Target, NADH-quinone oxidoreductase subunit C: MLNLQPLLDQFQATTSQFRDNVRVVVAADKAHALLTTLKEQHGFDMLVDITAVDYLEYEGATDRFGVVYCVLSTETGERLVVKTHVNEPNPTLPTATNLWRGADWMEREVFDMFGITFAGHPDLRRILMPEEFTSYPLRKDYPLKGRGERHNFPVITRSES

Starting minibinder, 83 residues: MSELKKKLKKLKEKQKKLKEAFEKNPDNLKYRFAFVKPYYEVRLLQFILAFGPVSDKEDREFFIRKIKRYFKAIKILKELSEE

The two are predicted to dock like this:
Amino acid sequence: MLNLQPLLDQFQATTSQFRDNVRVVVAADKAHALLTTLKEQHGFDMLVDITAVDYLEYEGATDRFGVVYCVLSTETGERLVVKTHVNEPNPTLPTATNLWRGADWMEREVFDMFGITFAGHPDLRRILMPEEFTSYPLRKDYPLKGRGERHNFPVITRSES
Amino acid sequence: MSELKKKLKKLKEKQKKLKEAFEKNPDNLKYRFAFVKPYYEVRLLQFILAFGPVSDKEDREFFIRKIKRYFKAIKILKELSEE
């Protein structure tokens, strides 16, 4: 079991825990160094997910975006969630592609959907939306009908479950 | 859990083939849409297998909103891919 306290002290990070799903929250300017330490010194060799959250309309939120890295040690089975925050007008983080090859497409997806950039990414461009799409569809201020950039923008409907 | 791991393996094989087709035809919206759904399904299933369901209210709401956001992106791409 990883002892988090030295990492929390080193990176001025905080933690919360739910069963086996430990979360570490760290400032944006220290996030890449923390991720590097986890990969290189603590055996977190697998990146499971990079995702983002738009906190627009969240009560009490002081940041616009959360960026979440979910990492795993394939040797020990330990799991860790690293969360950081970035803000407008230029939400950016250093790329994790130097740490995990799997970060390539995950960072492109986050950029495509939210407009968060990853400095040093070798080919940061849209992957899911067409190149001519100028909006970020998973931002909360994205209009329900689109922005009128294309005449065939979809009308939002509930999915049936 | 072995049922979910088997499903993940099959979805990854499907995703790999669709990714290759999409990369060879990047301007074709039909190939792009065909790739997007399995892409998100693999990512969602990988996350569930690695991190499981959460019982903390704030984490549960985050999970539900993440799933809804993926479906929103899939729906937008589906609309764009239709003639």

The site spanned a target sheet bearing Val48, Asp49, Cys70 and Val81, a helix bearing Trp105 and Glu109, and loops including Ile127 to Pro130. The binder met it with three helices, chiefly the second and third. All structures and binding effects described here were computed, not observed.

Step 1 introduced A73V in binder helix 3, where alanine had only grazed target Met113 and Leu138. In this variant, predicted recognition of the target improved over the starting design, and it became the current lead. Val73 rested against target Met129, and the pose shifted, making and breaking contacts elsewhere. The larger nonpolar side chain probably suited this hydrophobic patch better.

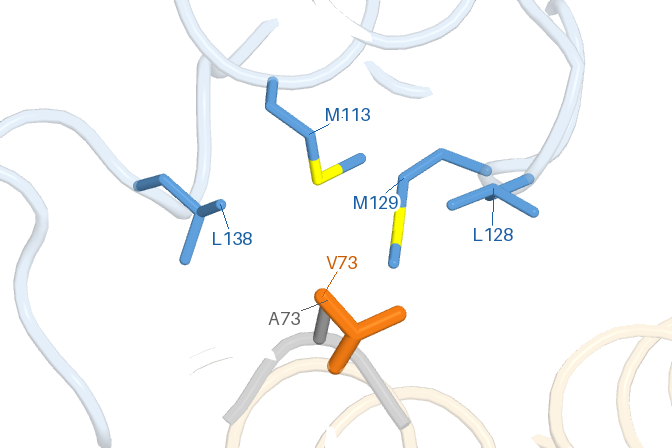
A73V near target Met113, Leu128, Met129 and Leu138, with the old side chain gray, the new one orange and target residues blue. The close-ups each come from a single predicted structure, whose polar contacts are dashed; the discussion ignores those that don't recur across predictions.

Step 2 combined Y39F in helix 2 with I76V in helix 3. Tyr39 had touched target Trp105, Glu109 and Leu128 and hydrogen-bonded to Glu109; Ile76 had touched target Met129, Pro137 and Tyr142. Once both were in the sequence, predicted affinity was higher, and both were kept. Phe39 gave up the hydrogen bond but added target Ile127, while Val76 exchanged target Pro137 for Phe133. The ring may have mattered more than its hydroxyl, although the two mutations were not separated.

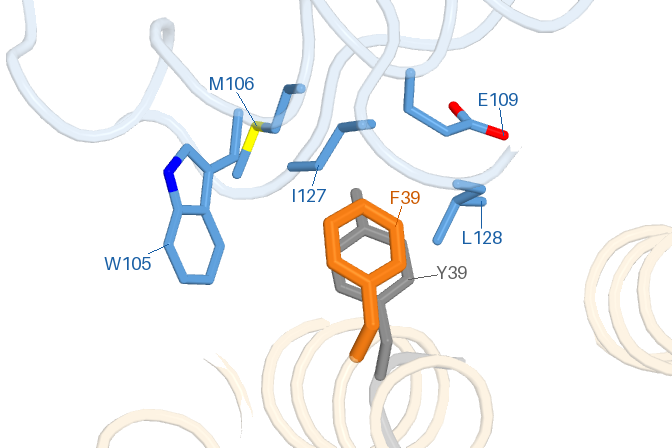
Y39F beside target Trp105, Glu109, Ile127 and Leu128.

Step 3 paired K19Y in helix 1 with R69Q in helix 3. Lys19 had lain against target Trp105; Arg69 had hydrogen-bonded to target Thr51 and the Ala52 backbone and touched Phe114 and Leu138. Modelled binding got better, and the pair entered the lead. Tyr19 stayed on target Trp105 and added hydrogen bonds to Arg108 and Arg125, whereas Gln69 retained only target Leu138. Replacing a positive charge near these arginines with a polar aromatic ring plausibly helped, though either mutation could have contributed.

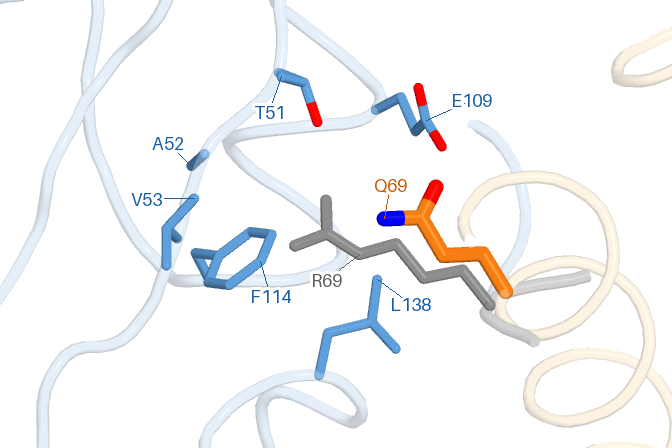
R69Q near target Thr51, Ala52, Phe114 and Leu138.

Step 4 tested F35L in helix 2 and K57Y in helix 3. Phe35 had contacted target Trp105, Ile127 and Leu128, while Lys57 had skimmed target Arg19. The pair lowered predicted affinity sharply and was discarded. Leu35 only brushed target Ile127, Tyr57 found no stable partner, and binder Tyr40 and Val73 lost contacts. Leucine was probably too small to span the surface the ring had covered.

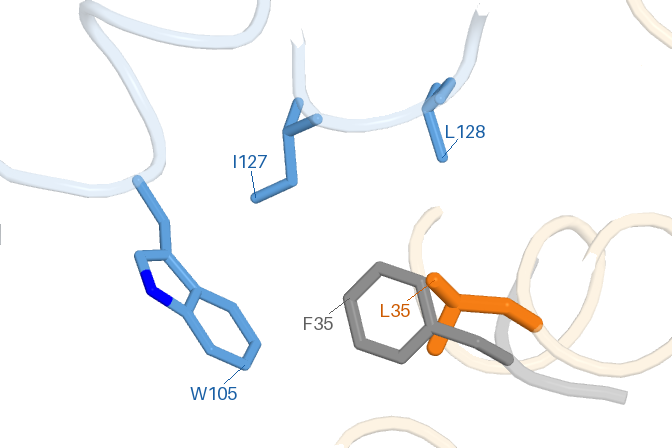
F35L beside target Trp105, Ile127 and Leu128.

Step 5 made F39H and Y40N in helix 2. Phe39 had covered target Trp105, Glu109, Ile127 and Leu128; Tyr40 had touched target Leu128 and hydrogen-bonded to Glu109. In terms of predicted binding, the variant was inferior to the current lead, which stood. His39 hydrogen-bonded to target Glu109 and kept Leu128 but lost Trp105 and Ile127, and Asn40 made no lasting contact. The new polar bond apparently could not make up for the lost aromatic surface.

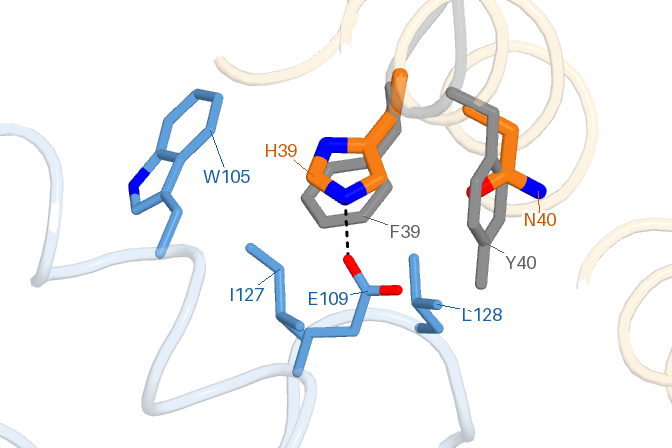
F39H and Y40N near target Trp105, Glu109, Ile127 and Leu128.

Step 6 introduced F63Y at a helix 3 position with no persistent target contact. Under this mutation, the modelled interface became neither appreciably stronger nor weaker, and the lead was unchanged. Tyr63 also stayed clear of the target, so its hydroxyl presumably had nothing to engage.

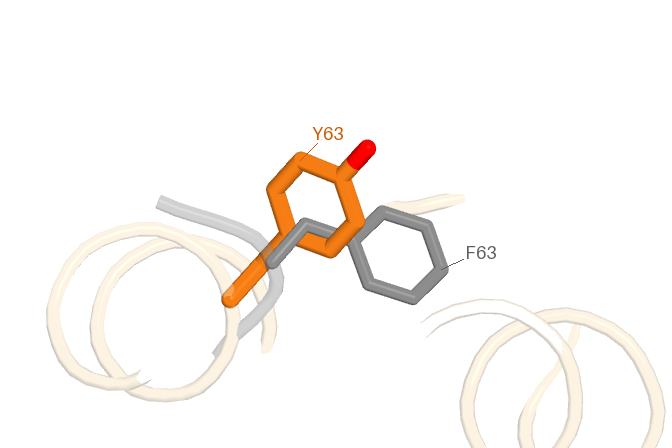
F63Y, with no target residue close enough to be drawn.

Step 7 combined Y19D, R43N and Q69I, one in each helix. Tyr19 had engaged target Trp105, Arg108 and Arg125, and Gln69 target Leu138. Arg43 had formed salt bridges with target Asp49 and Glu109, hydrogen-bonded to the Ile50 backbone and touched Met106. In this variant, predicted recognition was far poorer than in the current lead, and it was dropped. Asp19 held only target Trp105, Asn43 only a hydrogen bond to target Asp49, and Ile69 remained on target Leu138. Short, neutral asparagine could not bridge the acidic pair, a likely cost alongside the lost tyrosine.

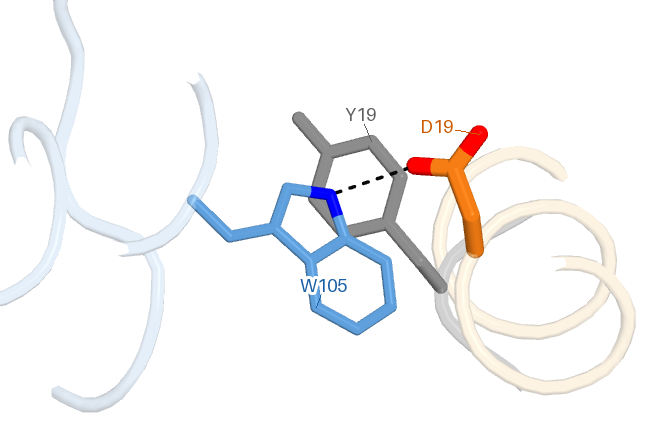
Y19D beside target Trp105, with the old binder laid onto the new pose.

Step 8 paired E23W in helix 1 with F39L. Glu23 had formed a salt bridge with target Arg125, and Phe39 had occupied the patch between target Trp105 and Leu128. With both in the sequence, expected affinity was much lower, and neither was kept. Trp23 leaned on target Arg125 without pairing its charge, Leu39 retained only target Leu128, and binder Tyr40 and Arg43 lost contacts. As with histidine, the result suggested that position 39 needed a large aromatic ring, though the lost salt bridge may have shared the blame.

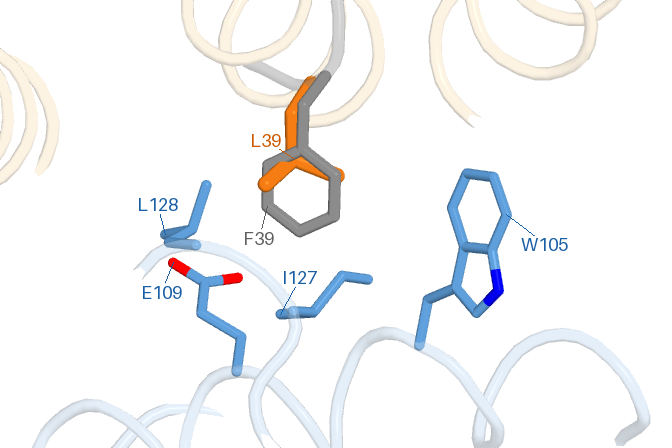
F39L near target Trp105, Glu109, Ile127 and Leu128.

Step 9 made R43F together with K66E and K72N in helix 3. Arg43 had bridged target Asp49 and Glu109, Lys66 had paired with target Asp49, and Lys72 had touched target Leu138 and Tyr142. Predicted binding got far worse, and the lead stood. The variant could not be placed reliably on the target, so no new contacts could be assigned. Removing positive charges and adding a negative one beside the target's acidic pair was probably unfavorable.

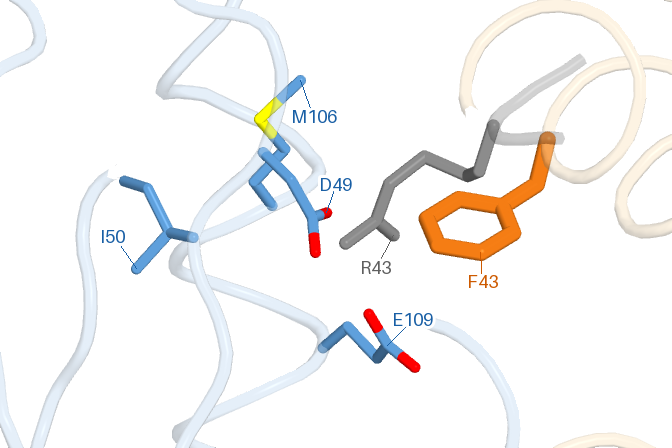
R43F near target Asp49, Ile50, Met106 and Glu109, with the variant laid onto the earlier design's pose.

Step 10 introduced E79A late in helix 3, where glutamate had no consistent target partner. The mutation left predicted affinity essentially unchanged and was not adopted. Ala79 had no partner either, suggesting that this side chain contributed little.

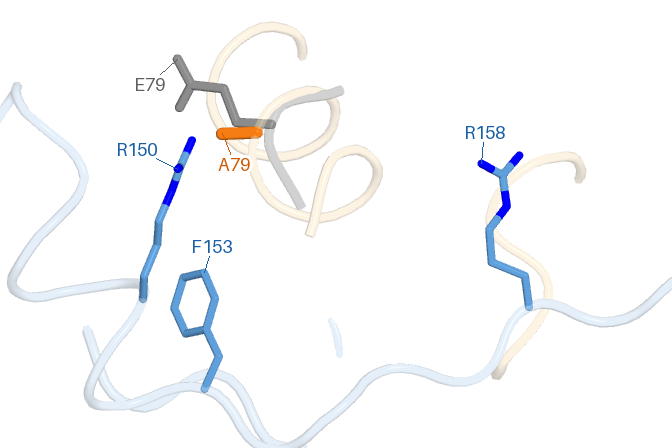
E79A near target Arg150, Phe153 and Arg158.

Step 11 replaced the same unengaged glutamate through E79I. For binding the target, the variant was computed to be on par with the current lead and was set aside. Ile79 made only glancing contact with target Leu144 and Arg147, apparently too little for added hydrophobic bulk to matter.

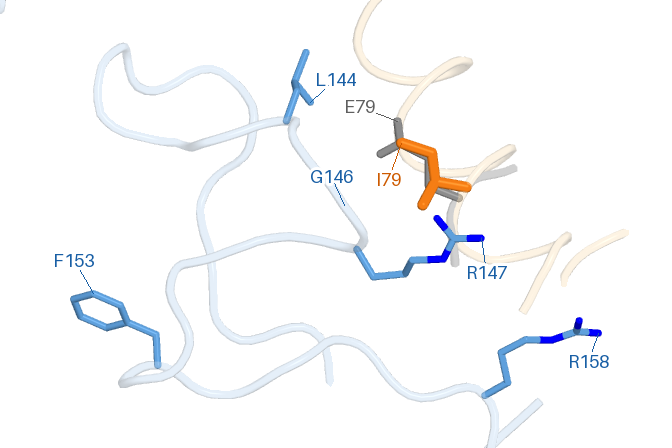
E79I near target Leu144, Arg147 and Phe153.

Step 12 combined Q46T in helix 2 with D59Y in helix 3. Gln46 had lightly touched target Met46, Leu47, Val48 and Met106, and Asp59 had formed a salt bridge with target Arg79. Under these mutations, the predicted interface became stronger, and both were carried forward. Thr46 settled against target Val48, while Tyr59 lay on target Asn21 and Val81 and hydrogen-bonded to Asn21. Closer packing on the sheet, from either residue or both, seemed to outweigh the lost salt bridge.

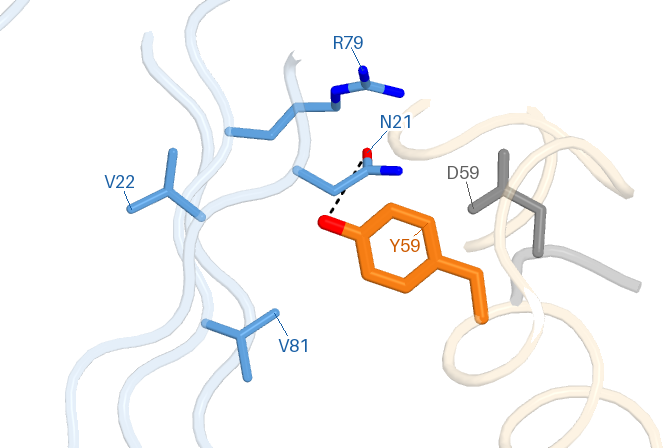
D59Y near target Asn21, Val22, Arg79 and Val81.

Step 13 introduced E58D in helix 3, where glutamate had formed a salt bridge with target Arg23. Predicted recognition was about equal to that of the current lead, which was retained. The shorter Asp58 hydrogen-bonded to target Asn21 instead, and one polar interaction probably offset the other.

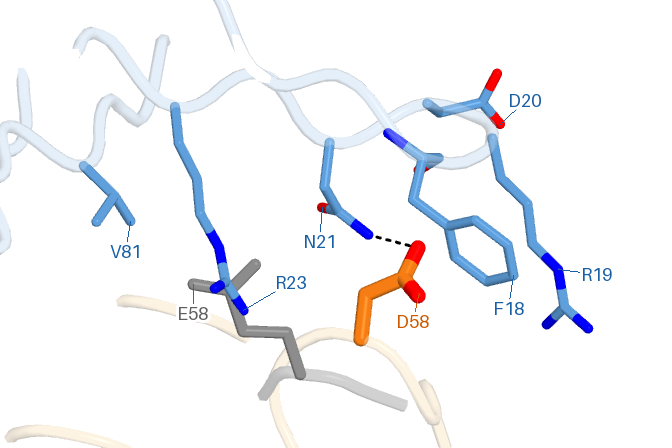
E58D near target Arg19, Asn21 and Arg23.

Step 14 made V54F and S55E in the loop before helix 3, plus F62I within that helix. Val54 had lacked a stable contact, Ser55 had grazed target Asn21, and Phe62 had rested on target Thr51. Once all three were present, computed affinity was higher, and the variant became the current lead. Phe54 remained unengaged, Glu55 formed a salt bridge with target Arg19, and Ile62 contacted target Cys70 and Val81. Binder Gly52 also gained a backbone hydrogen bond to target Arg79. The charge pair and a better fit against the sheet were both plausible causes.

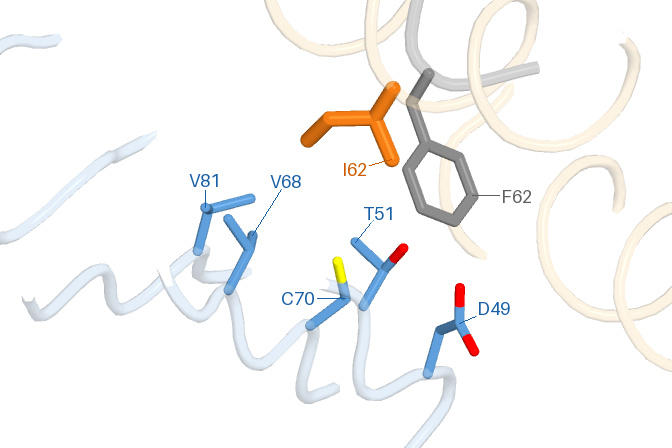
F62I near target Thr51, Cys70 and Val81.

Step 15 tested R65L in helix 3, where arginine had lain against target Val53. Predicted binding stayed roughly where it was, and the mutation was not kept. Leu65 only skimmed target Thr51, Ala52 and Val53, suggesting that neither side chain contributed much here.

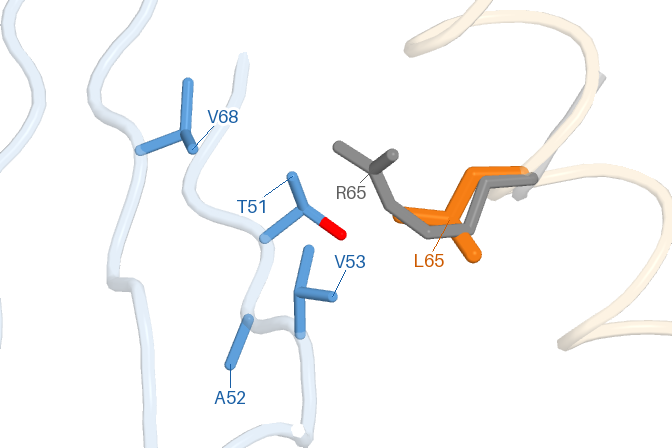
R65L near target Thr51, Ala52 and Val53.

Step 16 introduced D56N in the loop before helix 3, where aspartate had touched target Phe18 and Asn21. This kept expected affinity about the same, and the lead did not change. Asn56 retained only target Asn21, and neighboring contacts rearranged. With no salt bridge to lose, the charge was apparently dispensable.

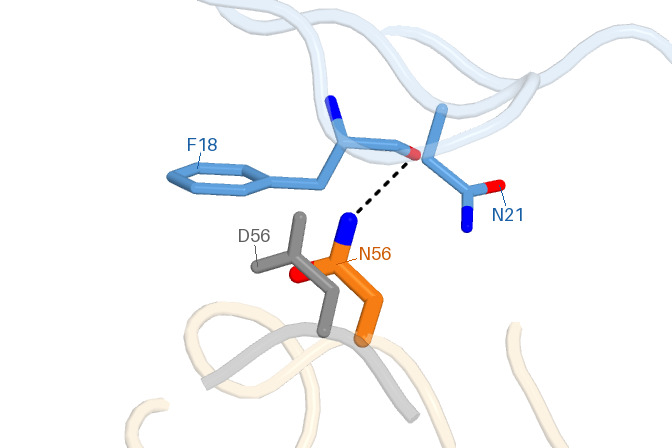
D56N beside target Phe18 and Asn21.

Step 17 combined E23G, F47M and L77R, one per helix. Glu23 had paired with target Arg125, Phe47 had covered target Val48 and Cys70, and Leu77 had touched target Met129. In predicted binding, the variant was far inferior to the current lead and was discarded. Gly23 lost its partner, Met47 moved to target Asp49, and Arg77 stayed by target Met129 while hydrogen-bonding to the Leu128 backbone. Helix 1 lost contacts near target Trp105 and gained others around Leu72. The lost salt bridge, the missing ring and a charge on a nonpolar patch could each have hurt.

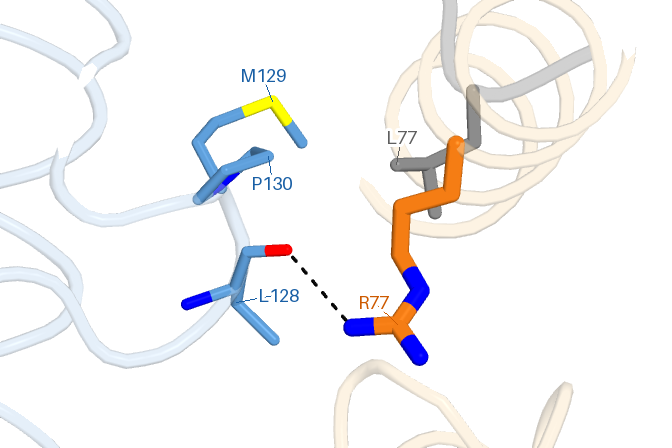
L77R near target Leu128, Met129 and Pro130.

Step 18 paired R43F with Y59F. Arg43 had bridged target Asp49 and Glu109, while Tyr59 had touched target Asn21 and Val81 and hydrogen-bonded to the Val22 backbone. Under these mutations, the modelled interface became weaker, and the lead stood. Phe43 merely rested on target Asp49, and Phe59 kept its packing without the hydrogen bond. Binder Phe51 and Ile62 both lost target Val81. Every variant lacking Arg43 fared worse, which pointed to its charge, although it was never mutated alone.

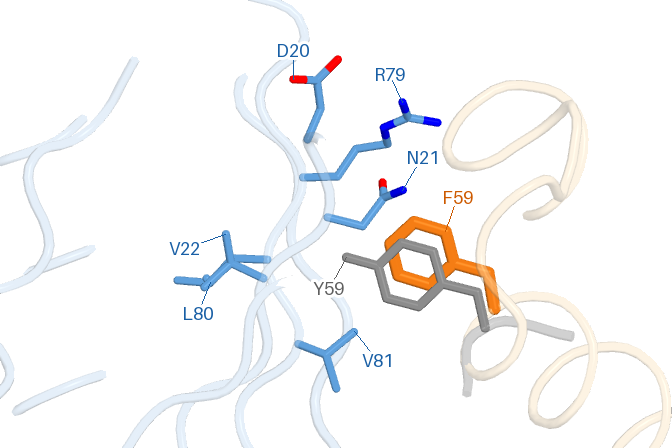
Y59F near target Asn21, Val22, Arg79 and Val81.

The best design was that of step 14, carrying K19Y, Y39F, Q46T, V54F, S55E, D59Y, F62I, R69Q, A73V and I76V. It was predicted to bind far better than the start, with a confidently modelled interface.

Final sequence: MSELKKKLKKLKEKQKKLYEAFEKNPDNLKYRFAFVKPFYEVRLLTFILAFGPFEDKEYREIFIRKIKQYFKVIKVLKELSEE

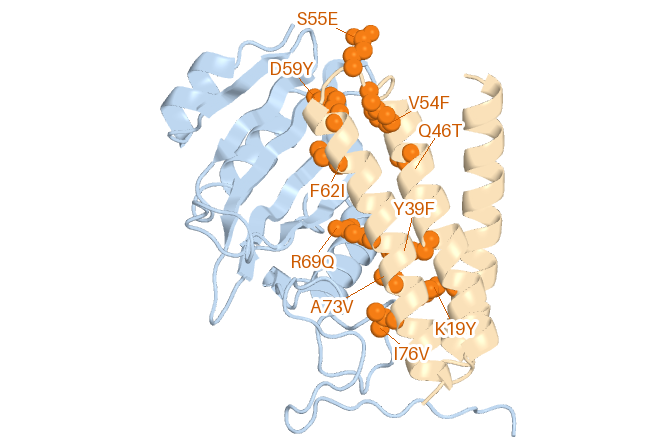
The final complex, with the target pale blue, the binder pale orange and side chains differing from the start as orange spheres.

Overall, the predictions favored positive charge at binder positions 43 and 66, facing target Asp49 and Glu109, and aromatic rings at 19, 35, 39 and 40, along the surface from target Trp105 to Leu128. On the target sheet they favored binder Phe47, Phe51, Tyr59 and Ile62, and around target Met129 the nonpolar binder residues Val73, Val76 and Leu77. Glutamates at binder positions 23 and 55 complemented target Arg125 and Arg19. Binder positions 56, 58, 63, 65 and 79 tolerated the substitutions tried. Most of these preferences were inferred from combined mutations. The predictions argued against removing Arg43, placing negative charge near the target's acidic pair, giving up Glu23, or exchanging the helix 2 rings for smaller or aliphatic side chains.